# Mutants of an antibody Fv against a cyclic nucleotide-binding domain-containing protein

The target is a cyclic nucleotide-binding domain-containing protein from Pseudomonadota.

Target sequence: MKKMELNSGNTIFKKGDPSDGLYIVGKGSVGIYFPTNHTMEKPDIVLKANEIVGEMGVIDIAPRMATAKALEDSVIIFVSTKEFEKKLEDSDMIIRGVMAILSERLRDIQKRR

Starting Fv, numbered sequentially along each chain: VH: QVQLVESGGGVVRPGRSLRLSCAASGFTFSSYDMNWVRQAPGKGLEWVAYISNSGSNKYYRDSVKGRFTISRDDSKNTLYLQMNSLRTEDTAVYYCAREDHYIEGGVRYGQGMGVWGLGTTVTVSS VL: DIVMTQSPLSLSVTPGEPASISCRSSQSEENRYQPKTNDWYLQKPGHSPQLLIYLDSNLASGVPDRFSGSGSGTEYTLKISRVEAEDVGVYYCMQEVGEQRTFGQGTKLEIK

All structures and changes in binding described here are computed predictions, and none has been measured.

(1) Heavy G110F, in CDR-H3, is predicted to strengthen binding greatly over the starting design. The glycine forms a backbone-to-backbone hydrogen bond with target K3, which lies in a strand. Phenylalanine keeps that bond and also packs against target K3 and E5. Alternate side chains on a strand point the same way, and the aliphatic stems of lysine and glutamate can offer a surface to an aromatic ring, which probably accounts for much of the gain. Other contacts shift as well: heavy V107 meets target L6, light P35 meets target I77, and heavy N57 hydrogen-bonds to target K27. Heavy Y59 leaves that lysine, and heavy S54 and S56 lose their hydrogen bonds to target D73. This mutant becomes the parent.

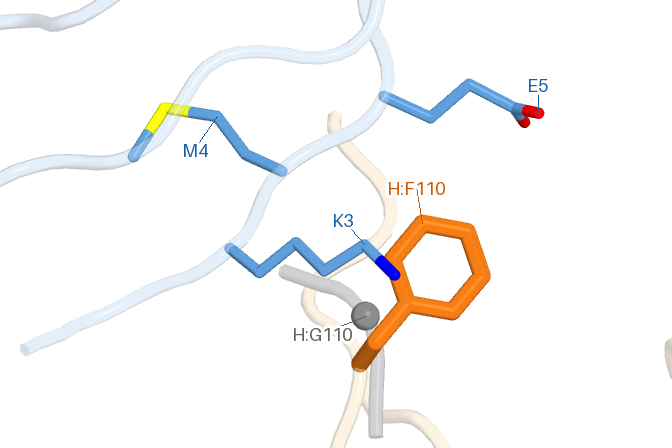
Heavy G110F beside target K3, M4 and E5, with the old residue in gray, the new one in orange and the target residues in blue. These views use one predicted model apiece and draw its polar contacts as dashes; the text counts only contacts that most of the models share.

(2) Light E99D, in CDR-L3, leaves predicted binding essentially unchanged. The glutamate has no persistent contact with the target, whereas the shorter aspartate forms a salt bridge with target K27. Heavy Y59 returns to the same lysine, while heavy N57 loses its hydrogen bond there. Target K27 appears to exchange partners for no net benefit, and the parent is kept.

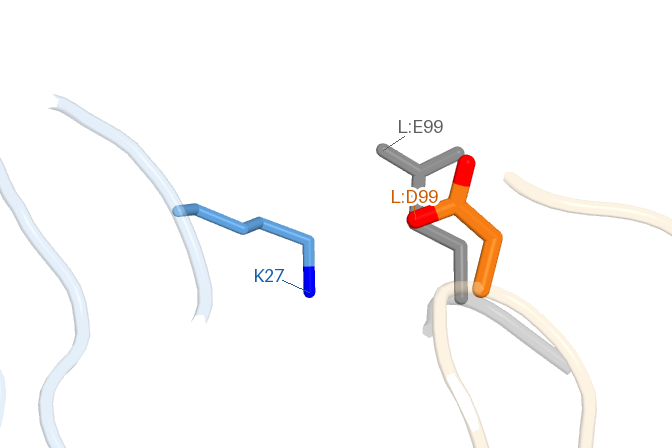
Light E99D and target K27.

(3) Heavy R108K, in CDR-H3, is predicted neither to strengthen nor to weaken binding appreciably. The arginine holds target E5 through a backbone hydrogen bond, packing and a salt bridge. Lysine retains the backbone bond and the packing but not the bridge. That particular ion pair thus seems dispensable, at least while a long, positively charged side chain stays near the glutamate. The mutation is not carried forward.

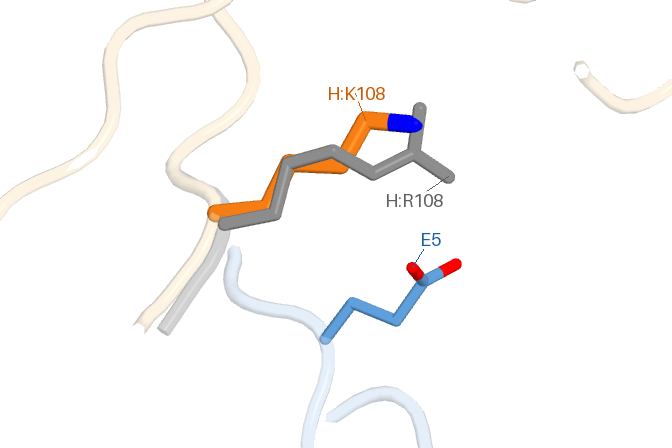
Heavy R108K next to target E5.

(4) Light E96T, in CDR-L3, is predicted to weaken binding. The parent's glutamate forms a salt bridge with target K3, and the short, neutral threonine only grazes that lysine. Heavy F110 picks up a contact with target M4, but this apparently does not make up for the lost charge pairing. Light E96 stays.

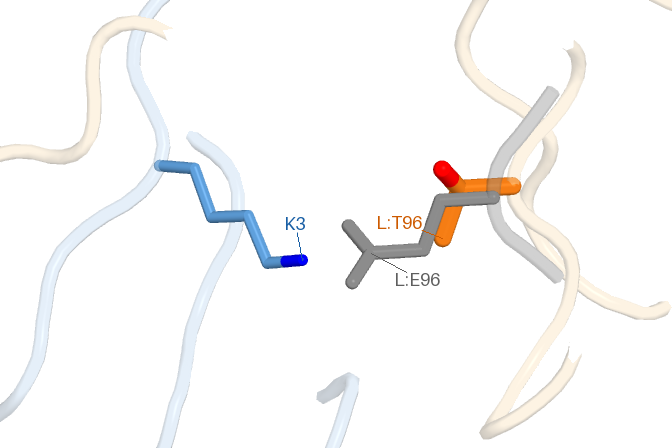
Light E96T with target K3.

(5) With heavy R108N, binding is predicted to weaken. Asparagine preserves the backbone bond and the packing with target E5, and it replaces the salt bridge with a hydrogen bond. Lysine also lacks the bridge and is tolerated, so the missing bridge alone is an unlikely explanation. The position more plausibly benefits from positive charge, side-chain length or both, and the parent keeps its arginine.

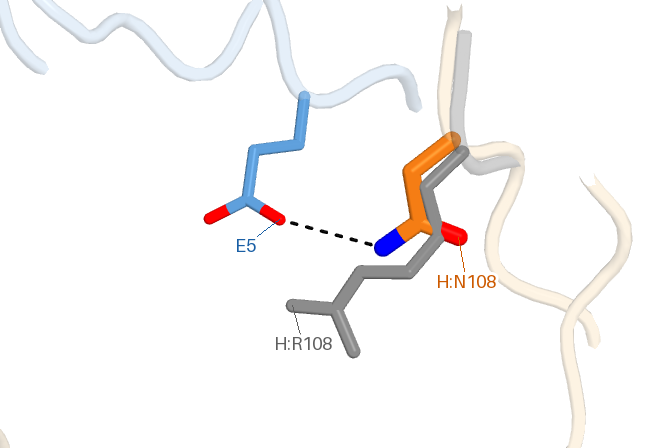
Heavy R108N alongside target E5.

(6) Light D56V, in CDR-L2, is expected to weaken binding. Aspartate and valine both rest against target M1, and nothing changes elsewhere, so the contacts do not explain the result. Loss of the negative charge is one possible cause. The parent is unchanged.

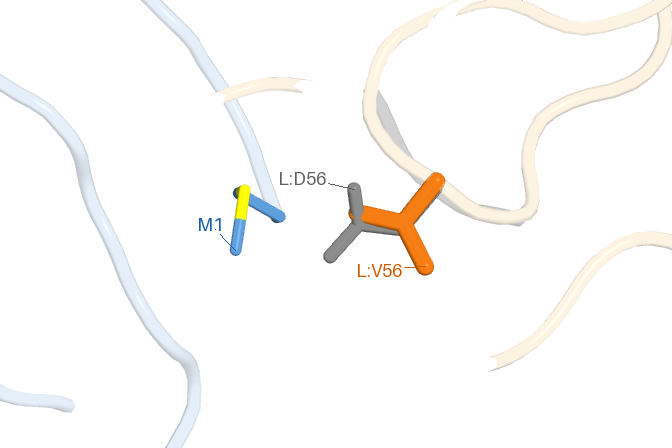
Light D56V near target M1.

(7) Heavy Y109K and heavy F110Y together are predicted to weaken binding severely. In the parent these CDR-H3 neighbors cover the target's N-terminal strand, with heavy Y109 against target K2 and M4 and heavy F110 against target K3 and E5. The mutant cannot be placed reliably on the target, so its contacts are unknown. A lysine at heavy 109 would remove an aromatic surface and bring positive charge toward target K2, and the added hydroxyl at heavy 110 might be hard to accommodate. The effects cannot be separated, and neither mutation is kept.

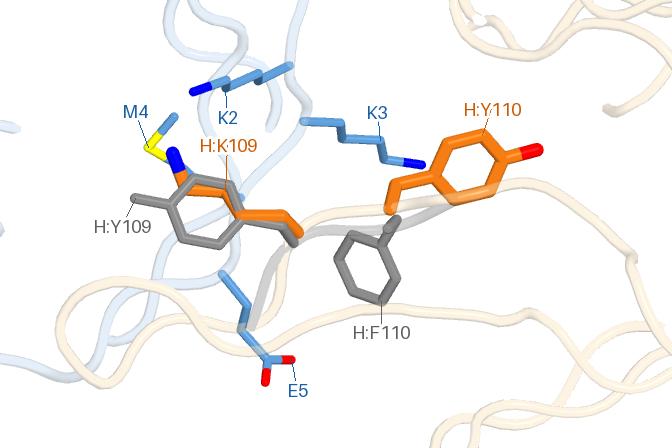
Heavy Y109K and F110Y, superimposed on the parent's pose, with target K2, K3, M4 and E5.

(8) The combination of heavy N57D and light T37L is predicted to strengthen binding. In CDR-H2, the hydrogen bond from heavy N57 to target K27 becomes a salt bridge, as aspartate supplies a complementary charge in nearly the same shape. In CDR-L1, light T37 scarcely reaches target M1 and I77, whereas leucine packs against both of these nonpolar residues. Either change could plausibly help, but neither is tested alone, so the gain belongs to the pair. Both join heavy G110F in the new parent.

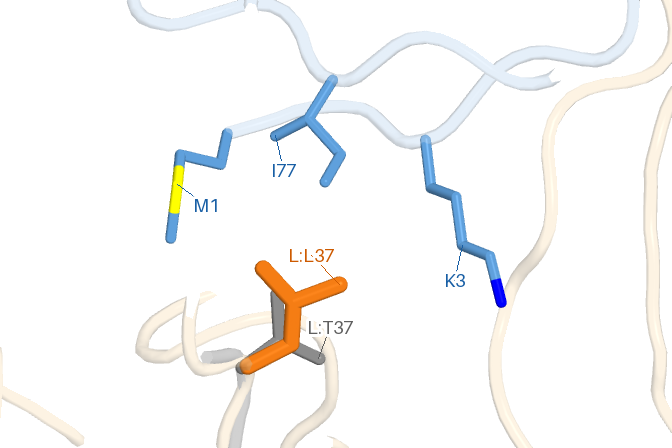
Light T37L among target M1, K3 and I77.

(9) Light L55F with light E96Y is predicted to weaken binding relative to this parent. Light L55, in CDR-L2, lies along target M1, K2 and K3, while phenylalanine contacts only K3. Tyrosine at light 96 gives up the salt bridge to target K3 and finds no lasting contact in its place. New packing appears between heavy F110 and target M4, light Q34 and target N50, and light L37 and target K3, but it seems insufficient. The result agrees with the cost of losing the same bridge in mutant 4, although light L55F may also contribute. Both mutations are dropped.

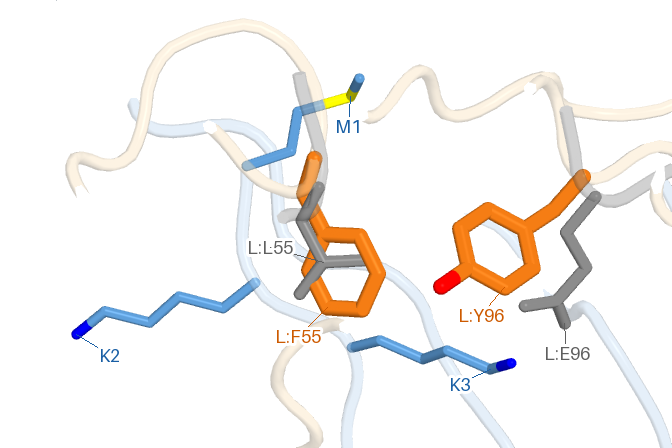
Light L55F and E96Y with target M1, K2 and K3.

(10) Heavy F110E plus light D56M is predicted to weaken binding sharply. Glutamate at heavy 110 keeps the backbone bond to target K3 and still packs against target K3 and E5, but it sets a negative charge beside E5. Heavy D33 now lies close to that glutamate too, making a cluster of acids that probably repel one another. Methionine at light 56 contacts target M1 as the aspartate does, while light L37 loses its contact with M1. This mutant alone cannot apportion the loss, and the parent stands.

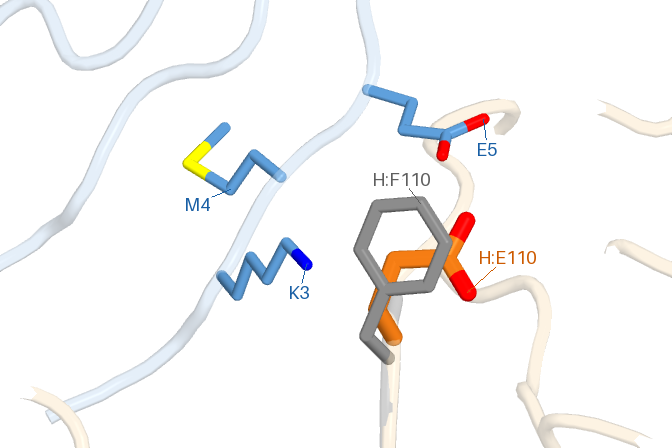
Heavy F110E of the double mutant, with target K3, M4 and E5.

(11) Heavy F110E on its own is predicted to weaken binding. The backbone bond and the packing again survive, and heavy E110 and D33 again sit near target E5. Light D56 also comes close to a like charge, target E83. Simply filling heavy 110 appears not to be enough, since an acid there trades the nonpolar ring for likely repulsion. The loss is smaller than in mutant 10, which suggests that light D56M adds a cost of its own in that background. Heavy F110 is retained.

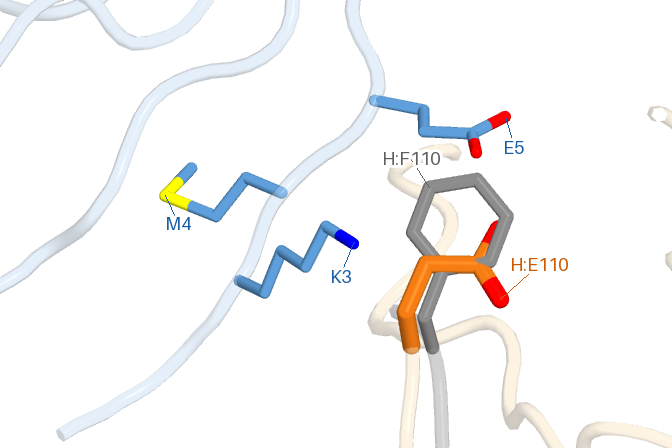
Heavy F110E as a single mutation, with target K3, M4 and E5.

(12) For light L37F, the prediction is weaker binding. Phenylalanine packs against target M1 and I77, as leucine does, but the nearby light P35 loses its contact with target I77. The larger, more rigid ring may disturb how CDR-L1 sits on this patch. The parent keeps leucine.

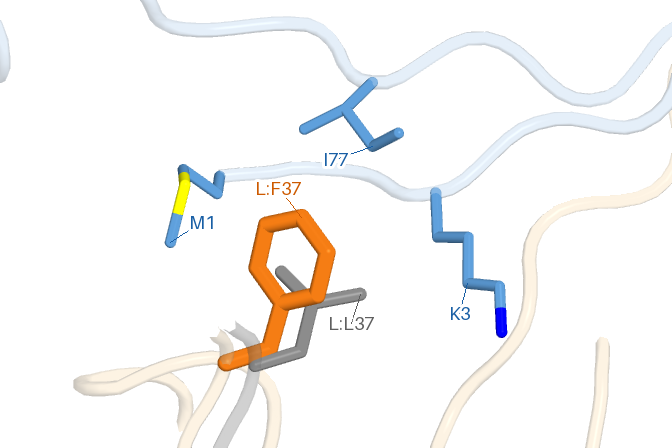
Light L37F beside target M1, K3 and I77.

(13) Heavy Y109F paired with light L55D is predicted to weaken binding by a wide margin. Phenylalanine at heavy 109 reproduces the tyrosine's packing against target K2 and M4. Aspartate at light 55 gives up the leucine's packing along target M1, K2 and K3 for a hydrogen bond to the K3 backbone. Light D56 also loses target M1, while heavy F110 gains target M4. The contacts point to the lost nonpolar packing at light 55 as the likelier cause, but no mutant isolates it, and the tyrosine hydroxyl may matter too. Neither mutation is adopted.

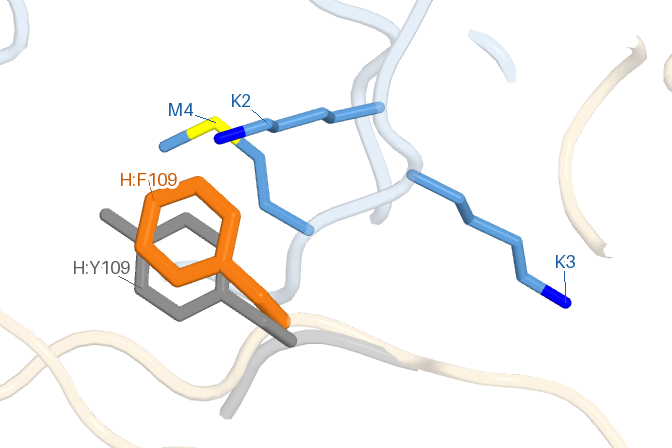
Heavy Y109F with target K2, K3 and M4.

(14) Light L37Y is predicted to weaken binding. Tyrosine maintains the leucine's contacts with target M1 and I77 and adds both packing and a hydrogen bond with target K3, so the contacts alone do not account for the loss. Because phenylalanine also fares worse than leucine, a reasonable inference is that an aromatic ring fits this site less well than a smaller aliphatic side chain. Light L37 remains.

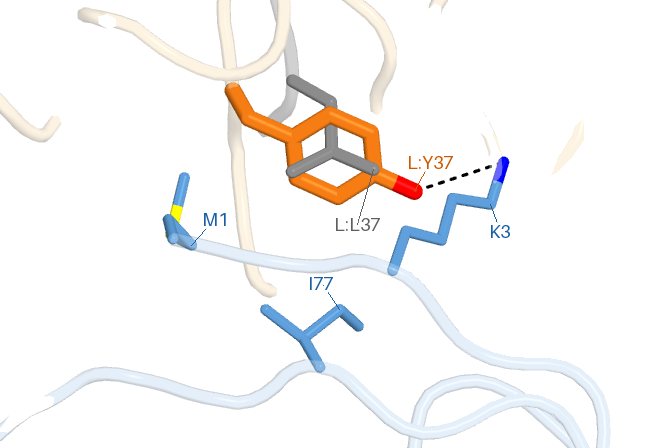
Light L37Y next to target M1, K3 and I77.

(15) Light D56E is predicted to strengthen binding. Glutamate keeps the aspartate's packing against target M1 and forms a salt bridge with target K87, which lies in a helix. The extra methylene probably gives the carboxylate the reach it needs. A preference for negative charge near this lysine would also fit the losses seen with valine and, less directly, methionine at this position. The mutation is carried forward.

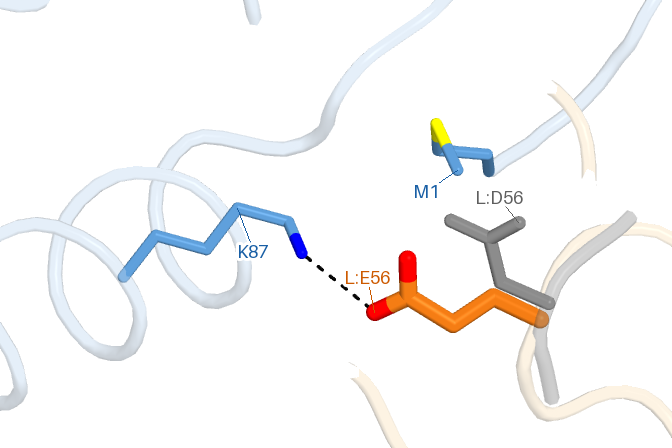
Light D56E with target M1 and K87.

The best design of the series is mutant 15, which carries heavy N57D and G110F together with light T37L and D56E. It is predicted to bind far more strongly than the starting Fv, and its interface is modelled with confidence.

Final Fv: VH: QVQLVESGGGVVRPGRSLRLSCAASGFTFSSYDMNWVRQAPGKGLEWVAYISNSGSDKYYRDSVKGRFTISRDDSKNTLYLQMNSLRTEDTAVYYCAREDHYIEGGVRYFQGMGVWGLGTTVTVSS VL: DIVMTQSPLSLSVTPGEPASISCRSSQSEENRYQPKLNDWYLQKPGHSPQLLIYLESNLASGVPDRFSGSGSGTEYTLKISRVEAEDVGVYYCMQEVGEQRTFGQGTKLEIK

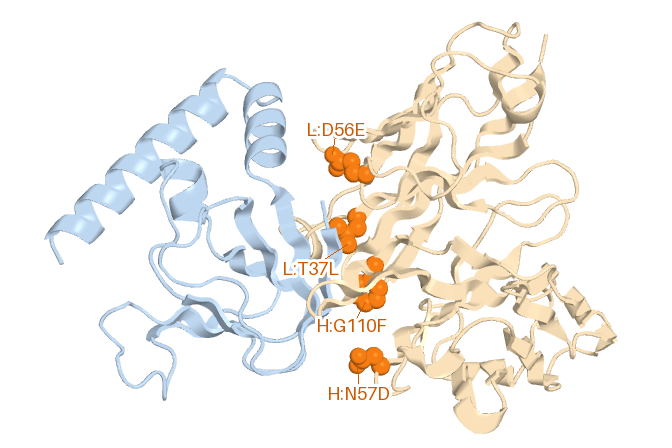
The final complex, with the target in pale blue, the Fv in pale orange and the side chains that differ from the start as orange spheres.

The predictions favor a binder that covers the target's N-terminal segment, M1 to L6. CDR-H3 pairs with its backbone through heavy 108 and 110, while heavy V107 and Y109 pack alongside. Heavy 110 does best with phenylalanine, and heavy 108 with a long, positive side chain, either arginine or lysine. On the light chain, leucine is favored at 37, against target M1 and I77, and probably at 55, along target M1 to K3. Light P35 extends this packing to target I24.

Around that core, the predictions favor acids that reach the target's lysines: light E96 for K3, light E56 for K87 and, on the evidence of a paired mutation, heavy D57 for K27. They disfavor an acid at heavy 110 beside target E5, a short neutral residue at heavy 108, aromatic rings at light 37, and removal of the charge at light 56 or 96. Lysine at heavy 109, tyrosine at heavy 110, and aspartate or phenylalanine at light 55 are suspect, though each appears only in a double mutant. An added hydrogen bond or salt bridge does not by itself strengthen predicted binding; the side chain apparently must also fit its site and preserve its neighbors' contacts.